# A nanobody against the helical face of a bacterial response regulator

The site on this bacterial response regulator posed a problem of mixed chemistry. Its helices placed leucine, isoleucine and phenylalanine beside arginine and aspartate, so a binder had to cover nonpolar surface while accommodating charges of both signs. Every structure and binding outcome described here was computed, not measured.

Target sequence: MPNKILIVEDNDNNRRLFQDILSFHGHEVAVASDGQEGVALARQLMPDLVLMDIQMPGMDGMSAGCQLKADPATRGLRIIALTSFAMQGDEAKFLAAGFDGYLSKPVSTRELPILVKKWLEATP

Starting nanobody: QVQLQESGGGLVQAGGSLRLSCAKSGRPSSDYSYGWFRQAPGKEREFVAAIYSVGDITNYADSVKGRFTILRDKGMNTAYLQMNSLEPEDTAVYYCAAREYLGGGGRSKIFWGQGTQVTVSS

Residues were numbered sequentially along each chain, without an antibody numbering scheme. Each design was made from, and compared with, the best one so far, called the working design.

## CDR1 and the target helix

The first substitution, G35P, replaced a CDR1 glycine that grazed target F24. The variant was predicted to engage the target less strongly than the working design. Proline rested against target D20 and the nanobody docked differently, perhaps because the ring crowded the site or strained the backbone.

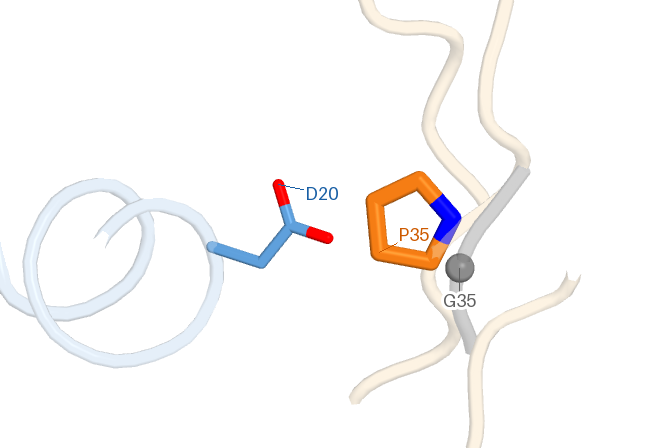
G35P near target D20, with the old binder laid onto the new pose; close-ups show old side chains gray, new ones orange and target residues blue. These views use one predicted model apiece and draw its polar contacts as dashes; some don't hold up in repeat predictions, and the text doesn't count them.

S30N altered a serine that only brushed target R16. The computed verdict on binding was little change. Asparagine was equally peripheral, which probably explained the tolerance, although binder V54 lost contact with target L17.

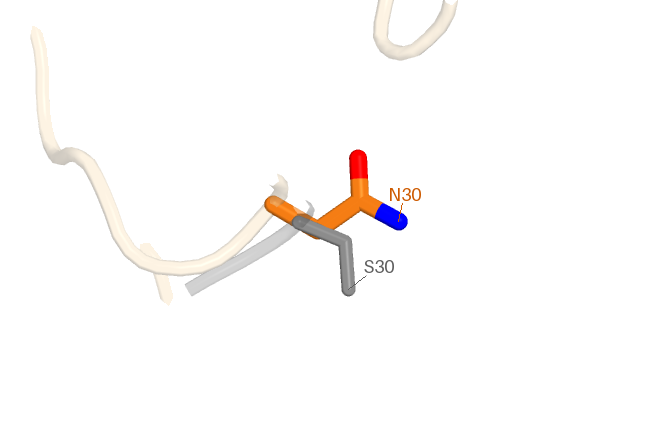
S30N, with no target residue close enough to be drawn.

S33P replaced a binder serine that hydrogen-bonded to target D20 and lay against F24. Versus the working design, this was probably the weaker binder. Proline touched both residues but could not donate the hydrogen bond. Binder Y101 gained a bond to D20, apparently too little to offset this loss and that of the salt bridge between binder D31 and target R16.

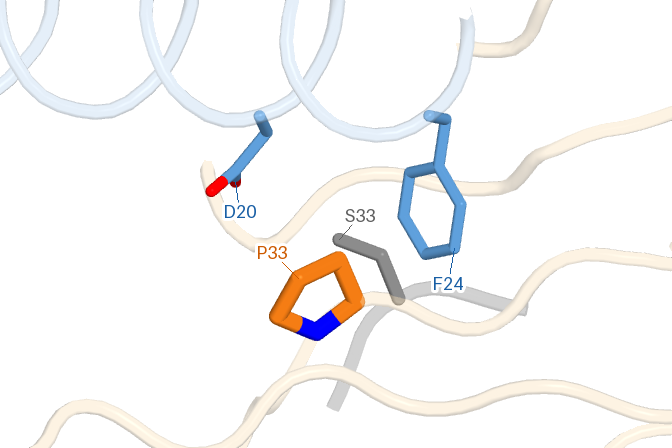
S33P beside target D20 and F24.

G35W+S108Q changed the glycine near target F24 and a CDR3 serine with no lasting target contact. Together they were predicted to hurt binding severely. No reliable complex emerged. Tryptophan may have been too bulky, but its effect was not isolated.

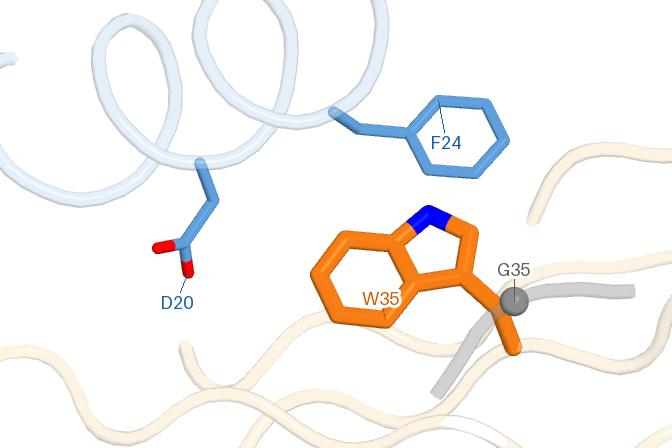
G35W with target D20 and F24.

## CDR2 and the flanking loops

Y52L replaced a CDR2 tyrosine that lay across target L17, D20, I21 and F24. The calculations suggested much poorer binding, and the nanobody could not be placed with confidence. Leucine was nonpolar but presumably could not cover the same surface as the broad aromatic ring.

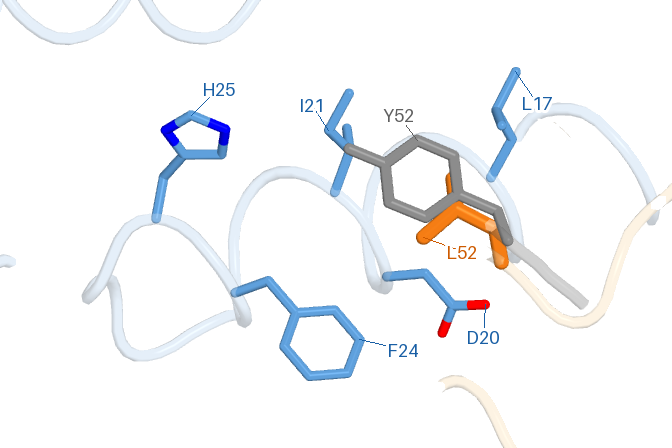
Y52L amid target L17, D20, I21, F24 and H25.

G35E+G104S altered two binder glycines, the first grazing target F24 and the second target Q19 and V31. The variant was modelled as engaging the target far less strongly, with no dependable binding geometry. A carboxylate near target D20 could have been unfavorable, as could lost CDR3 flexibility; the two were not separated.

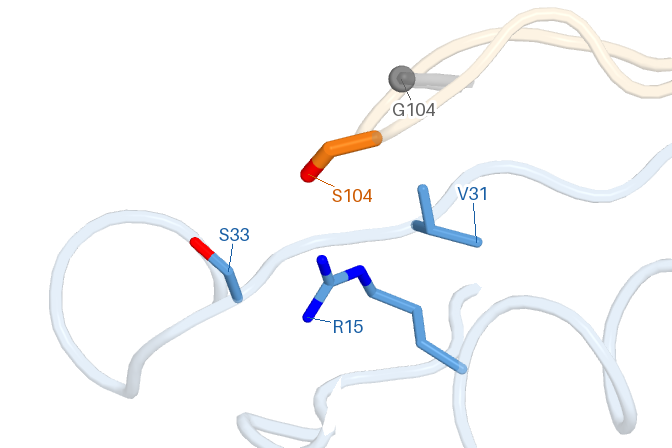
G104S near target R15, V31 and S33, with the variant laid onto the earlier design's pose.

V54Y+Y101Q replaced a valine nestled against target N13, R16 and L17, and a CDR3 tyrosine resting on R16. Predicted binding worsened sharply, and the docking became uncertain. Crowding at binder position 54 was plausible, but neither substitution could be blamed alone.

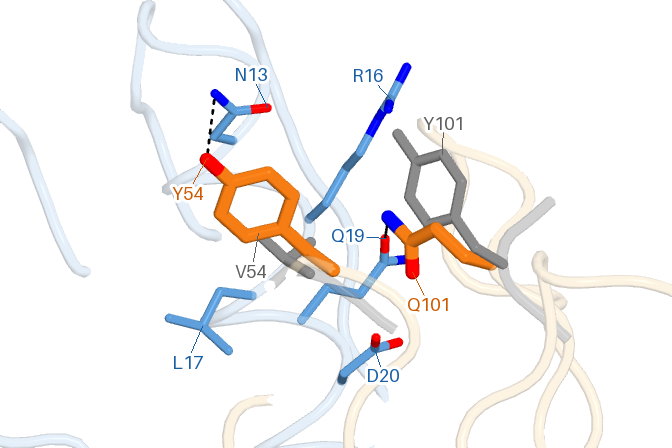
V54Y+Y101Q with target N13, R16, L17, Q19 and D20.

Y34F removed the hydroxyl from a CDR1 tyrosine that scarcely reached target F24. This variant was probably about as good a binder as the working design. Phenylalanine kept the same marginal contact, suggesting that the hydroxyl contributed little.

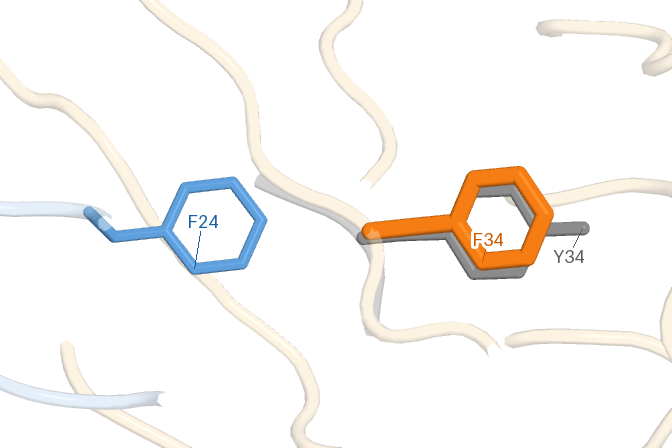
Y34F near target F24.

N59F replaced a binder asparagine that hydrogen-bonded to the backbone of target T109. The substitution was expected to harm binding greatly, and it yielded no trustworthy pose. Phenylalanine could not make that bond and may also have been too large.

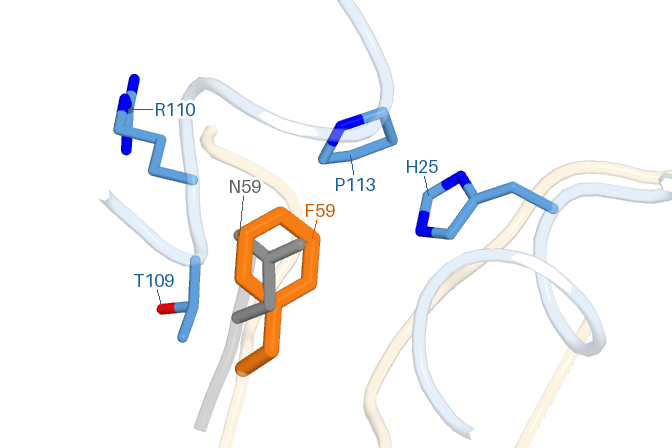
N59F with target H25, T109, R110 and P113.

Y52D returned to the tyrosine spanning target L17, D20, I21 and F24. Modelling pointed to far poorer binding, again without a settled complex. Like leucine, aspartate lacked the ring, and it would probably have brought negative charge close to D20. The starting nanobody remained the working design.

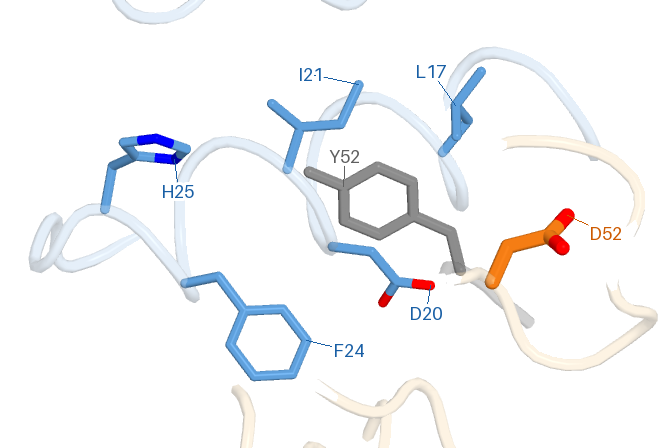
Y52D among target L17, D20, I21, F24 and H25, with the variant laid onto the earlier design's pose.

## CDR3 and the target's charged residues

R107P replaced a binder arginine that formed a salt bridge with target E28. The variant was predicted to engage the target more strongly and became the working design. Proline only skimmed target E28 and V29, and binder R99 lost contact with target S23, so the contacts did not explain the gain. Proline may have stiffened the loop in a useful shape.

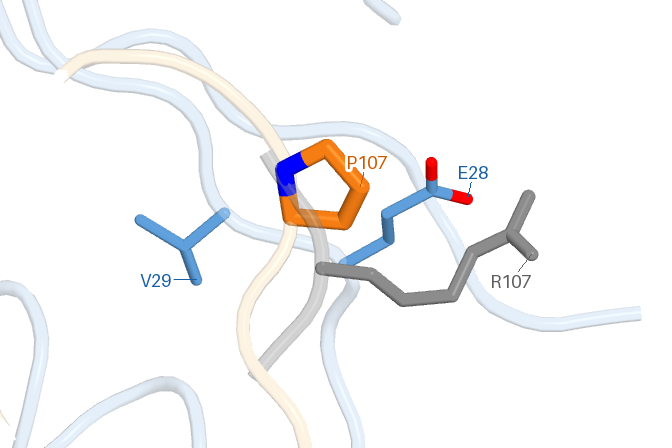
R107P beside target E28 and V29.

Y101R changed the binder tyrosine resting on target R16. The computed verdict was a large loss of binding, and the substitution was dropped. Arginine still lay against R16, but now two positive charges were adjacent and probably repelled each other.

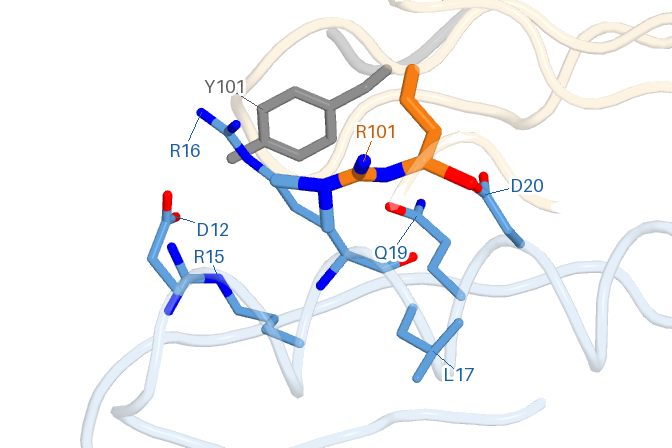
Y101R with target D12, R15, R16, L17, Q19 and D20.

Y101S replaced the same tyrosine on target R16. Versus the working design, it was probably the stronger binder, and it was carried forward. Serine made a backbone hydrogen bond to R16 and also bonded to target D20, suggesting that a small, neutral polar group suited the space between opposite charges. Elsewhere, binder N59 gained contacts with target T109, binder S53 lost its bond to D20, and binder R99 exchanged contact with target Q19 for S23.

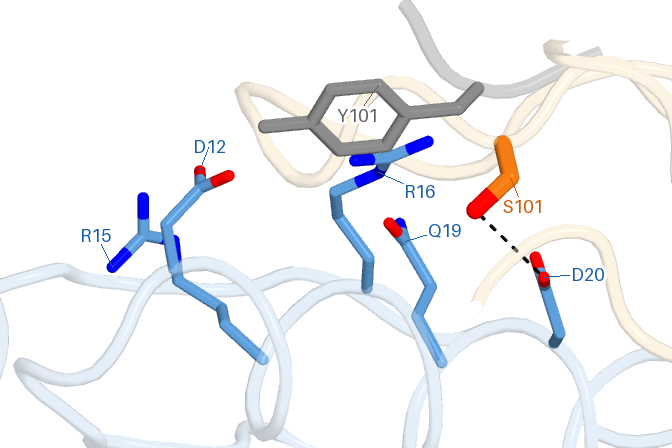
Y101S with target D12, R15, R16, Q19 and D20.

S101D replaced this new serine, with its bonds to target R16 and D20. It was predicted to weaken binding greatly, so serine was kept. Aspartate formed a salt bridge with R16 but sat near the like charge of D20. Binder D31 and S53 lost their bonds to R16, and binder G103 its backbone bond to target R15. The new ion pair apparently cost more than it supplied.

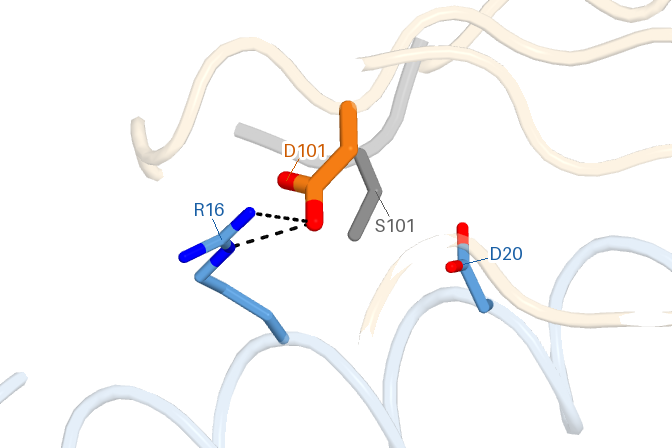
S101D with target R16 and D20.

S53A+R99L altered a CDR2 serine hydrogen-bonded to target R16, and a CDR3 arginine that lay against target D20, S23 and F24 and formed a salt bridge with D20. The calculations suggested better binding, and both substitutions were retained. Alanine hardly reached R16, while leucine packed against D20 and F24. A nonpolar neighbor may have suited F24 better than a charged one, but neither substitution was tested alone.

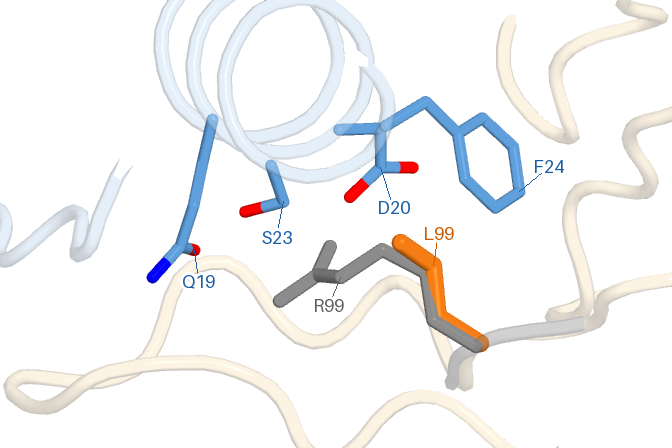
R99L with target Q19, D20, S23 and F24.

## The assembled interface

The best design overall carried S53A+R99L+Y101S+R107P. It had a confidently modelled interface and was predicted to bind far better than the starting nanobody.

Final nanobody: QVQLQESGGGLVQAGGSLRLSCAKSGRPSSDYSYGWFRQAPGKEREFVAAIYAVGDITNYADSVKGRFTILRDKGMNTAYLQMNSLEPEDTAVYYCAALESLGGGGPSKIFWGQGTQVTVSS

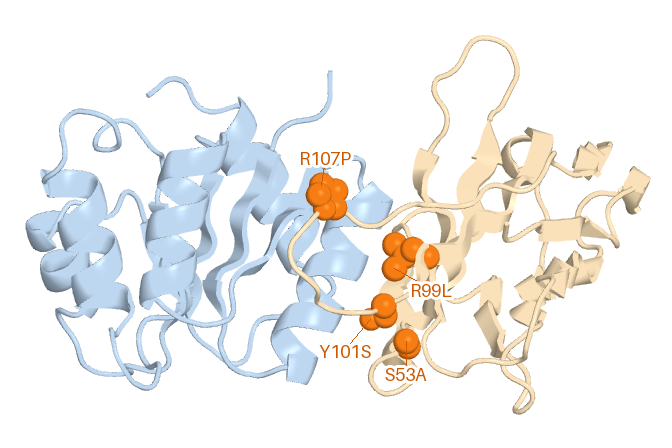
The final complex, with the target pale blue, the binder pale orange and side chains that differ from the start as orange spheres.

The predictions favored nonpolar cover over target L17, I21 and F24, centered on the aromatic ring of binder Y52. Binder V54 and I57 covered L17, while F37, A50, L99 and I110 surrounded F24, although most of these were not varied individually.

Around target R16 and D20, the predictions favored small, neutral hydrogen-bonding side chains at binder positions 33 and 101. They also favored a polar contact from binder N59 to target T109, and proline at binder position 107. Salt bridges from binder D31 to target R16 and binder D62 to target R110 persisted untested, whereas those from binder R99 and R107 appeared dispensable.

Binder positions 30 and 34 tolerated conservative substitutions. The changes to avoid, according to the predictions, were loss of the ring at binder position 52, proline at 33, a bulky nonpolar group at 59, charge of either sign at 101, and probably anything larger than glycine at 35.